An exposed β-strand poses a double chemical problem for a binder. Its backbone amides and carbonyls need hydrogen-bond partners to replace the water they lose, while its side chains, some greasy and some charged, each need a compatible neighbour. The site considered here, on a cell division protein from Paenibacillus, is built from such strands and their adjoining loops.

Target sequence: MLGRNKKLRQIDTLIGQGTTIEGQIKCQSSLRIDGKFQGEIEATGNVVIGEHGIAESNIHAREVIIAGKVLGDVTTKGHLMIMSSGQLHGNYTGPSIIIHEGAVFNGESRIEKIEPLSMMQESESSTSHKNNKQAG

Starting design, a 66-residue minibinder: SPEDEYEYEMRVERPEGMSEESFERLKKSLPKNLKSPLRKQHYILVDKNGRTYPATAEYYPKKKKQ

Predicted complex (target, then binder):
Amino acid sequence: MLGRNKKLRQIDTLIGQGTTIEGQIKCQSSLRIDGKFQGEIEATGNVVIGEHGIAESNIHAREVIIAGKVLGDVTTKGHLMIMSSGQLHGNYTGPSIIIHEGAVFNGESRIEKIEPLSMMQESESSTSHKNNKQAG
Amino acid sequence: SPEDEYEYEMRVERPEGMSEESFERLKKSLPKNLKSPLRKQHYILVDKNGRTYPATAEYYPKKKKQ
């Protein structure tokens, strides 16, 4: 019997400290920025802004981890995590925010509504119920 | 617009088990404004020891300070 463990998503693209890039990044997996980036970031995996990283960018990703500085709007399908050294100056859209002691979030948050096809009942959504939605 | 500068009062209770020092620092990290009709925002707070605490903040609009 093979005990094959699933690997955690690894960083497949690295922009190193001391590098400045302007433009658009479309990444099929995960991306780490330790330098300066200006423009647009779209990743299907995770985006990590390292402690020395600066992203002047809108970011769309599955999850975003901010240990450095982000100037722009962040949209995630999963968690946004702002580490103790992290700063987000801009708006967030997504289902969940994890905030570490010391983080800075200057902006507005909008929890995206769960878009259920609940009348179709495709799967058990035992934990996807947003009671706030029904409390109206 | 004259009323577009409304401030929000954010209220959040300290989660059980979190020290007051950590809570006060984390509270400062939360956004002061919420542009959402829900008036509630769920957070996961992480203290310096890596412990996680679910928290719900409520945002109450108030008139602009004079």
């Amino acid at each position: 019997m093979l005990g094959r463990n699933k690997k955690l998503r690894q960083i497949d693209t690295l922009i190193g400290q001391g590098t400045t890039i302007e433009g658009q990044i479309k990444c099929q997996s995960s991306l780490r920025i330790d330098g300066k980036f200006q423009g647009e970031i779209e990743a299907t995996g995770n985006v990590v802004i390292g402690e020395h990283g600066i992203a002047e960018s809108n970011i769309h990703a599955r999850e975003v981890i901010i240990a450095g500085k982000v100037l722009g709007d962040v949209t995630t399908k999963g968690h946004l995590m702002i580490m103790s050294s992290g700063q987000l100056h801009g708006n967030y859209t997504g289902p969940s925010i994890i905030i570490h002691e010391g983080a800075v979030f200057n902006g507005e948050s909008r929890i995206e509504k769960i878009e259920p096809l609940s009348m179709m009942q495709e799967s058990e959504s035992s934990t996807s119920h947003k009671n706030n939605k029904q409390a109206g | 617009s004259p009323e577009d500068e409304y401030e929000y009062e954010m209220r959040v209770e300290r989660p059980e088990g979190m020290s007051e020092e950590s809570f006060e620092r984390l509270k400062k990290s939360l956004p002061k404004n919420l542009k959402s009709p829900l008036r509630k925002q769920h957070y996961i707070l992480v203290d310096k020891n890596g412990r996680t605490y679910p928290a719900t903040a409520e945002y109450y609009p108030k008139k602009k300070k004079q």

The structures and outcomes below are computed rather than measured, so any effect on binding is a prediction.

In the starting model, the binder's second strand pairs with the target backbone at Ile97, Ile99 and Glu101. The binder's first helix lies against target residues Ile99 to Ala103, and the following loop reaches the target's Phe105 and Glu108. Each candidate is made from the working design, the best so far, and compared with it. Swaps always name binder residues.

## Candidate 1: positions 26 and 31

Leu26→Gln/Pro31→Tyr replaces a helix leucine that rests on the target's Ile99, His100 and Glu101, and a loop proline that lies against its Phe105. The candidate scores far below the working design, and no reliable bound arrangement emerges. A polar amide may suit the leucine's site poorly, or tyrosine may disturb the loop; the effects cannot be separated.

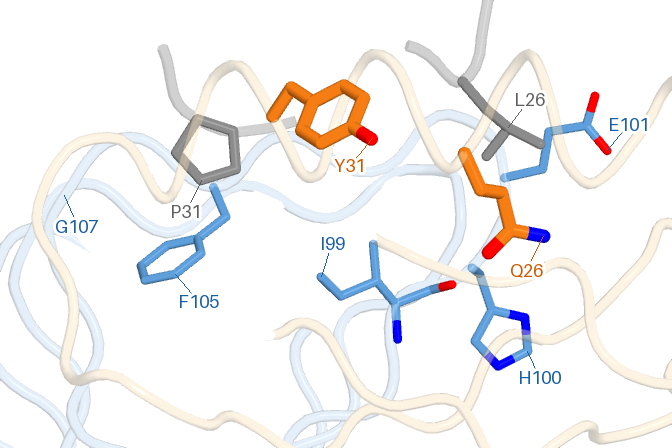
Leu26→Gln/Pro31→Tyr near target Ile99, His100, Glu101 and Phe105, with old side chains in gray, new ones in orange and target residues in blue. These views use one predicted model apiece and draw its polar contacts as dashes; the description keeps to bonds found in a majority of the models.

## Candidate 2: positions 29 and 36

In Ser29→Glu/Ser36→Phe, the first serine hydrogen-bonds to the backbone of target Ala103, while the second has no lasting contact. This pair scores below the working design. The binder shifts: Glu29 bonds to the backbone of target Gly102 instead, and Phe36 finds no partner. Binder Gln41 and His42 gain contacts with target Ile97, but binder Lys35 leaves target Glu108. The longer side chain at 29 may not fit the original spacing.

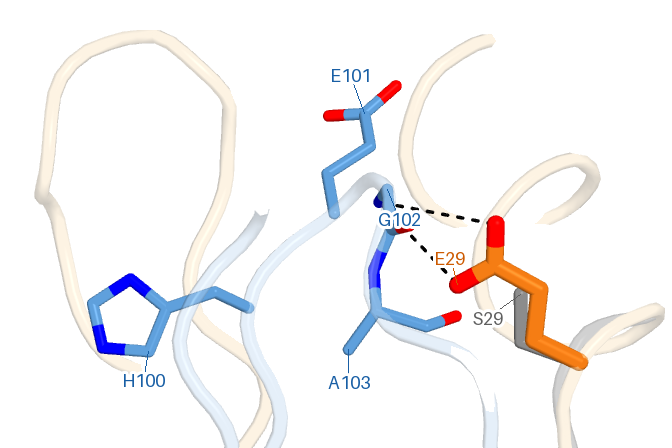
Ser29→Glu beside target His100 to Ala103, with the old binder laid onto the new pose.

## Candidate 3: positions 21 and 35

Glu21→Gln/Lys35→Arg alters a helix residue with no steady contact and a loop lysine that leans on target Glu108. The result is about level with the working design, which is retained. Arg35 forms a salt bridge with Glu108 and reaches target Arg110, while Gln21 grazes target Glu101. Perhaps the new ion pair repays little more than the cost of shedding water.

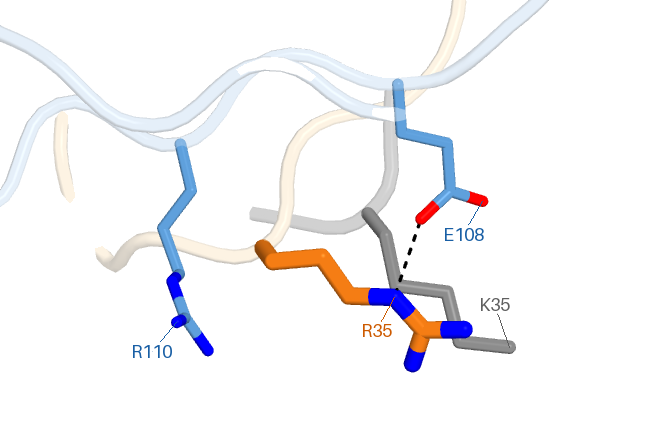
Lys35→Arg with target Glu108 and Arg110.

## Candidate 4: positions 26, 40 and 44

Leu26→His/Lys40→Ile/Ile44→Val changes the leucine over target Ile99 to Glu101, a free loop lysine, and a strand isoleucine that pairs with target Ile97 and Ile99 and touches Ile98. It scores below the working design. Val44 preserves those contacts, and Ile40 makes none. His26 hydrogen-bonds to the backbone of target Ile99 and Glu101 but no longer packs against Ile99 or His100. Binder Lys35 leaves target Glu108, although other contacts form there and at Phe105. The lost nonpolar packing plausibly outweighs the added hydrogen bonds.

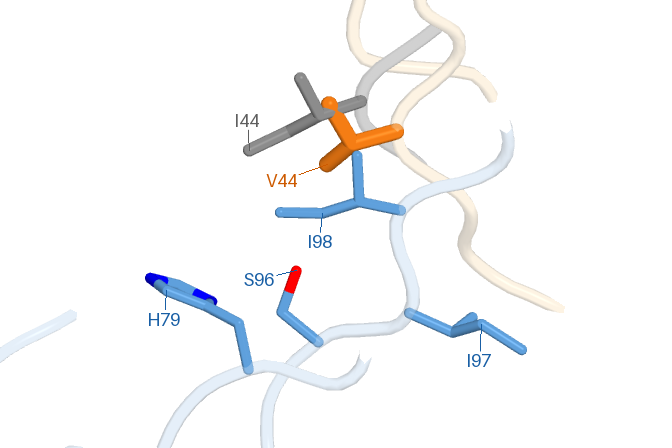
Ile44→Val with target His79, Ser96, Ile97 and Ile98.

## Candidate 5: positions 40, 41 and 45

Of the residues replaced in Lys40→Phe/Gln41→Glu/Leu45→Val, the lysine is free, the glutamine hydrogen-bonds to target Ser109 and rests on Ile111, and the leucine brushes target Ile99. The score falls far below that of the working design, with no dependable placement of the binder. Glutamate lacks glutamine's hydrogen-bond donor and would put a charge against Ile111, though either other swap could contribute.

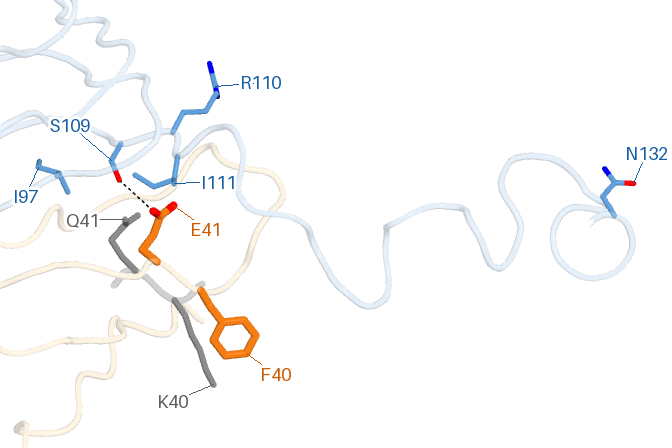
Gln41→Glu and Lys40→Phe near target Ile97, Ser109, Arg110 and Ile111.

## Candidate 6: positions 21 and 25

Glu21→Met/Arg25→Phe exchanges the non-contacting glutamate and an arginine that forms a salt bridge with target Glu101. The candidate scores below the working design. Phe25 still lies against Glu101, and Met21 makes no stable contact. An aromatic ring cannot balance the carboxylate's charge, so the missing ion pair is the likely cause.

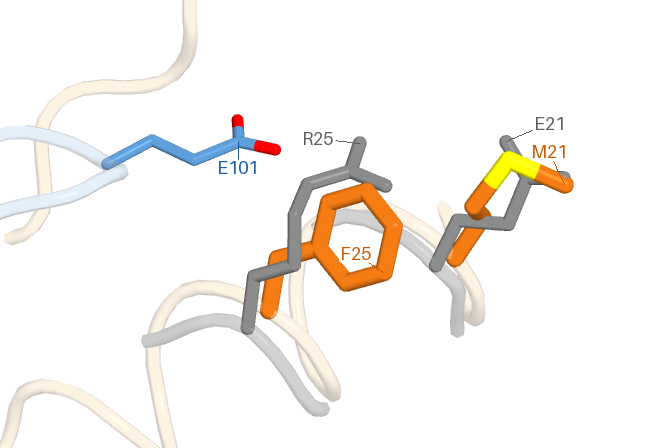
Arg25→Phe and Glu21→Met beside target Glu101.

## Candidate 7: positions 45 and 48

Leu45→Met/Lys48→Arg involves the leucine skimming target Ile99 and a lysine that contacts target Glu101 through packing and a hydrogen bond from its own backbone. It roughly ties with the working design and is not adopted. Both new residues repeat the old contacts, and binder Ser29 now touches Ile99. The swaps are probably tolerated because they conserve nonpolar character and charge, respectively.

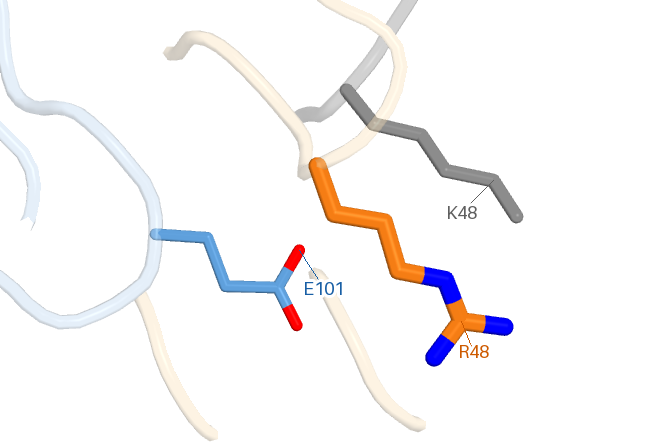
Lys48→Arg beside target Glu101.

## Candidate 8: positions 29 and 45

Ser29→Arg/Leu45→Asp replaces the serine bonded to target Ala103 and the leucine near target Ile99. This candidate scores far below the working design, and the binder cannot be placed with confidence. Arginine may be too bulky for the serine's site, and aspartate, a poor strand former, would bring charge to a nonpolar spot.

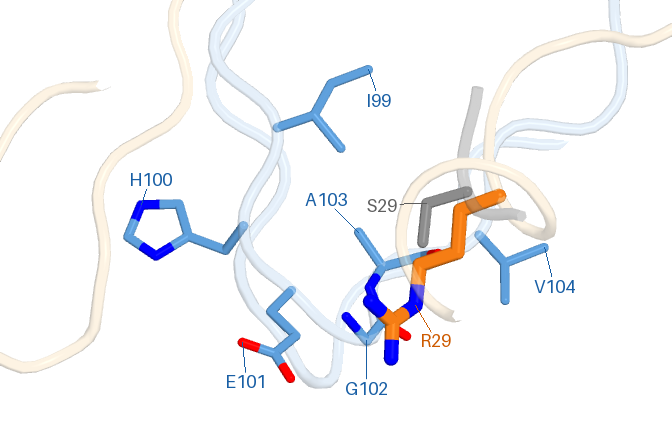
Ser29→Arg near target Ile99 to Val104, with the variant laid onto the earlier design's pose.

## Candidate 9: positions 37 and 42

Pro37→His/His42→Pro changes a loop residue and one early in the second strand, neither in steady contact with the target. The pair scores above the working design and takes its place. Pro42 settles against target Ile111, as does binder Tyr43, while His37 has no regular partner. Fuller cover of this hydrophobic side chain is a plausible source of the gain.

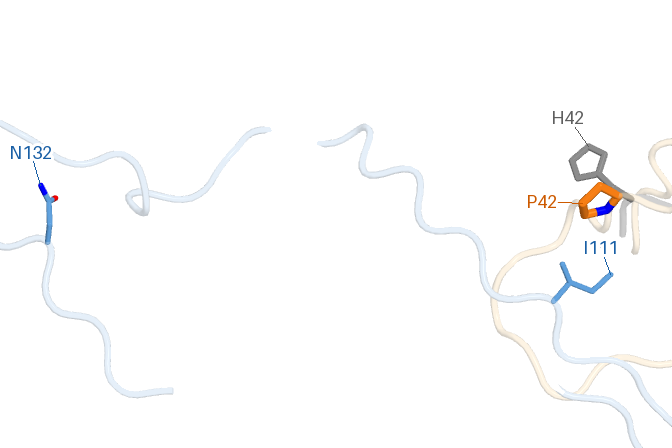
His42→Pro with target Ile111 and Asn132.

## Candidate 10: positions 3 and 34

Glu3→Ala/Leu34→Asn alters a free residue near the N-terminus and a loop leucine that only grazes target Ser109. Scoring above the working design, it is carried forward. Ala3 stays clear of the target and Asn34 touches Ser109 just as lightly, so the contacts do not explain the improvement.

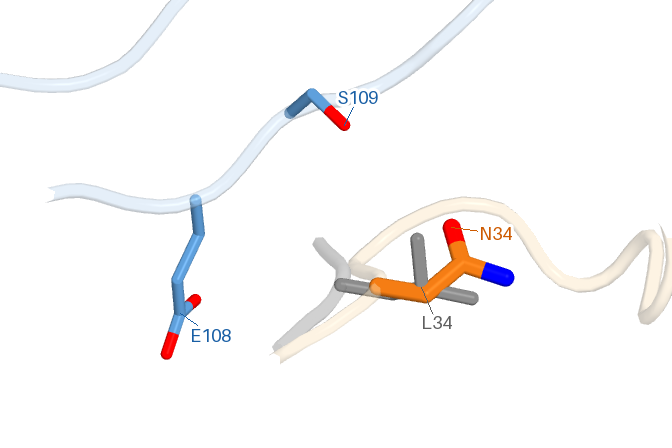
Leu34→Asn near target Glu108 and Ser109.

## Candidate 11: positions 26 and 30

Leu26→Arg/Leu30→Phe replaces the leucine seated on target Ile99 to Glu101 and another at the fringe of Ile99. The candidate scores far below the working design and yields no trustworthy complex. Glutamine, histidine and arginine at 26 have all accompanied losses, suggesting a need for a nonpolar side chain, although none is tested alone.

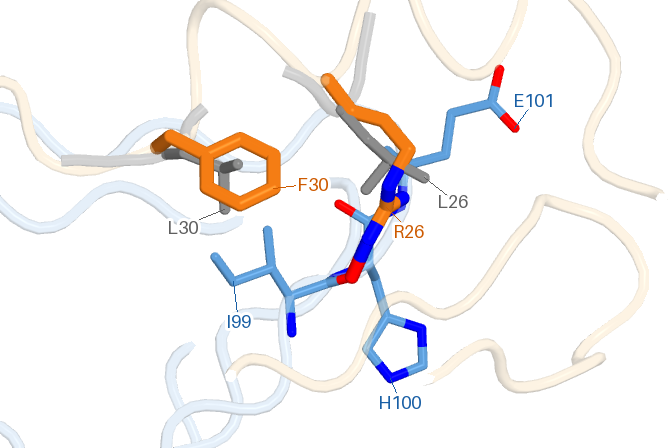
Leu26→Arg/Leu30→Phe near target Ile99, His100 and Glu101.

## Candidate 12: positions 5, 38 and 40

None of the residues replaced in Glu5→Leu/Leu38→Pro/Lys40→Pro holds a contact with the target. The combination scores above the working design and succeeds it. The new residues make no steady contacts either, but the nearby loop engages differently. Binder Asn34 hydrogen-bonds to the backbone of target Ser109, and the backbones of binder Lys35 and Ser36 bond to target Glu108, replacing the lysine's packing. The prolines may hold the loop in a favorable shape, though Leu5 could also matter.

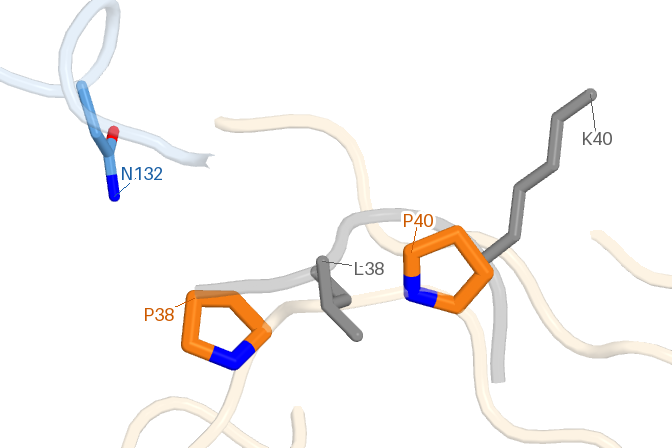
Leu38→Pro and Lys40→Pro with target Asn132, the old binder laid onto the new pose.

## Candidate 13: positions 29 and 42

Ser29→Asp/Pro42→Leu removes the serine bonded to target Ala103 and the proline now resting on target Ile111 and Lys113. The outcome is a score far below the working design's. Asp29 lies against target Ala103 and Val104 without the hydrogen bond, Leu42 scarcely reaches Ile111, and binder Lys35 loses its bond to target Glu108. Both swaps may cost something, since a carboxylate cannot donate a hydrogen bond as serine can and leucine lacks proline's backbone constraint.

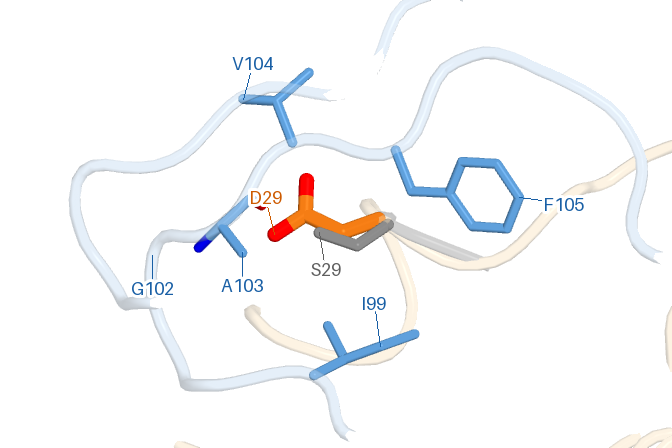
Ser29→Asp among target Ile99, Gly102, Ala103, Val104 and Phe105.

## Candidate 14: positions 39 and 52

Arg39→Gly/Thr52→Glu changes a loop residue and one in the third strand, both without persistent target contacts. It scores below the working design. Neither replacement engages the target, yet binder Gln41 and Tyr43 stop packing on target Ile111. A flexible glycine may loosen the loop that positions them.

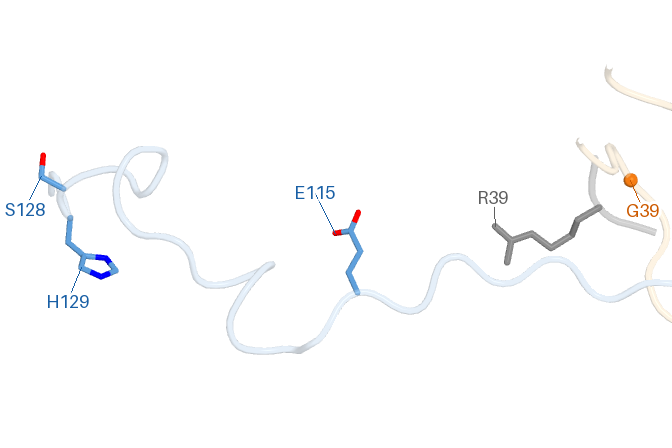
Arg39→Gly with target Glu115, Ser128 and His129.

## Candidate 15: positions 22 and 25

Ser22→Glu/Arg25→Lys alters two partners of target Glu101, the serine through a hydrogen bond and the arginine through a salt bridge. The candidate scores far below the working design. Glu22 makes no contact, and Lys25 touches Glu101 without forming the bridge. Packing is also lost between binder Lys48 and Glu101, and between binder His37 and target Arg110. Glu101 probably suffers both from losing its partners and from having a like charge nearby.

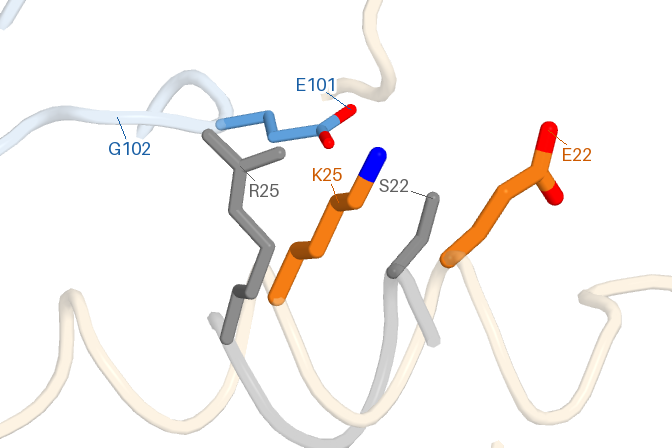
Arg25→Lys and Ser22→Glu near target Glu101 and Gly102.

## Candidate 16: positions 3 and 51

Ala3→Glu/Arg51→Lys restores the original residue at 3 and changes a third-strand arginine; neither position contacts the target. The score is essentially unchanged, and the working design stands. Both new residues remain unengaged. This hints that Asn34 mattered more than Ala3 in candidate 10, although the swap at 51 prevents a clean test.

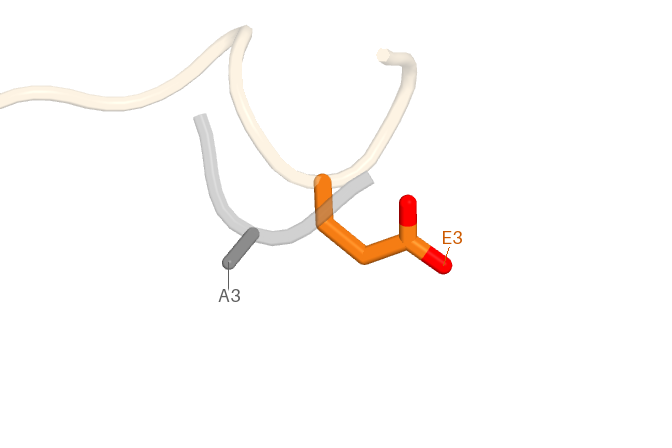
Ala3→Glu, with the old binder laid onto the new pose and no target residue close enough to draw.

## The resulting design

The best design is candidate 12, which carries Glu3→Ala/Glu5→Leu/Leu34→Asn/Pro37→His/Leu38→Pro/Lys40→Pro/His42→Pro. It scores far above the starting design, and its interface is predicted with confidence.

Final sequence: SPADLYEYEMRVERPEGMSEESFERLKKSLPKNNKSHPRPQPYILVDKNGRTYPATAEYYPKKKKQ

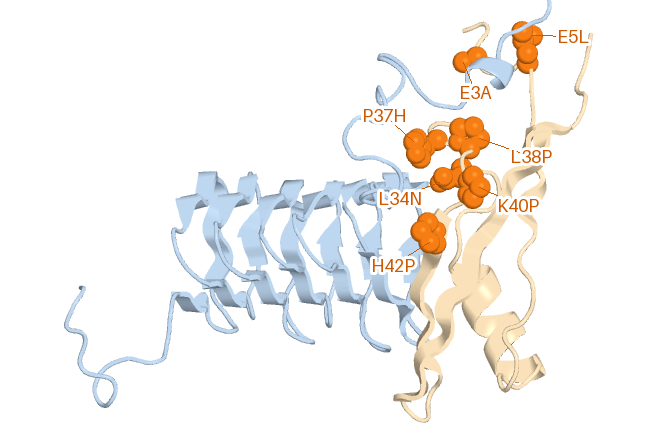
The final complex, with the target in pale blue, the binder in pale orange and side chains that differ from the start as orange spheres.

## What the target wants

The predictions favor a binder strand that pairs with the backbone of target Ile97, Ile99 and Glu101 through binder Ile44 and Val46, whose nonpolar side chains cover target Ile98 and His100. Target Glu101 appears to want hydrogen-bond donors and a well-placed positive charge, supplied by binder Ser22, Arg25 and the backbone at 48. On the same helix, the models prefer leucine at 26 against target Ile99 and a small serine at 29 for the backbone of target Ala103.

Farther along, binder Pro31 covers target Phe105, and binder residues 34 to 36 hydrogen-bond to target Glu108 and Ser109, apparently helped by a proline-rich loop. Binder His37 lies on target Arg110, while Gln41, Pro42 and Tyr43 gather around target Ile111.

Because swaps come in groups, the warnings are inferences. The predictions argue against polar residues at binder position 26, charged ones at 29, acids at 22, 41 or 45, replacing Arg25 or Pro42, and glycine at 39. Keeping the established contacts and shaping the loop beside them looks more promising than simply adding polar interactions.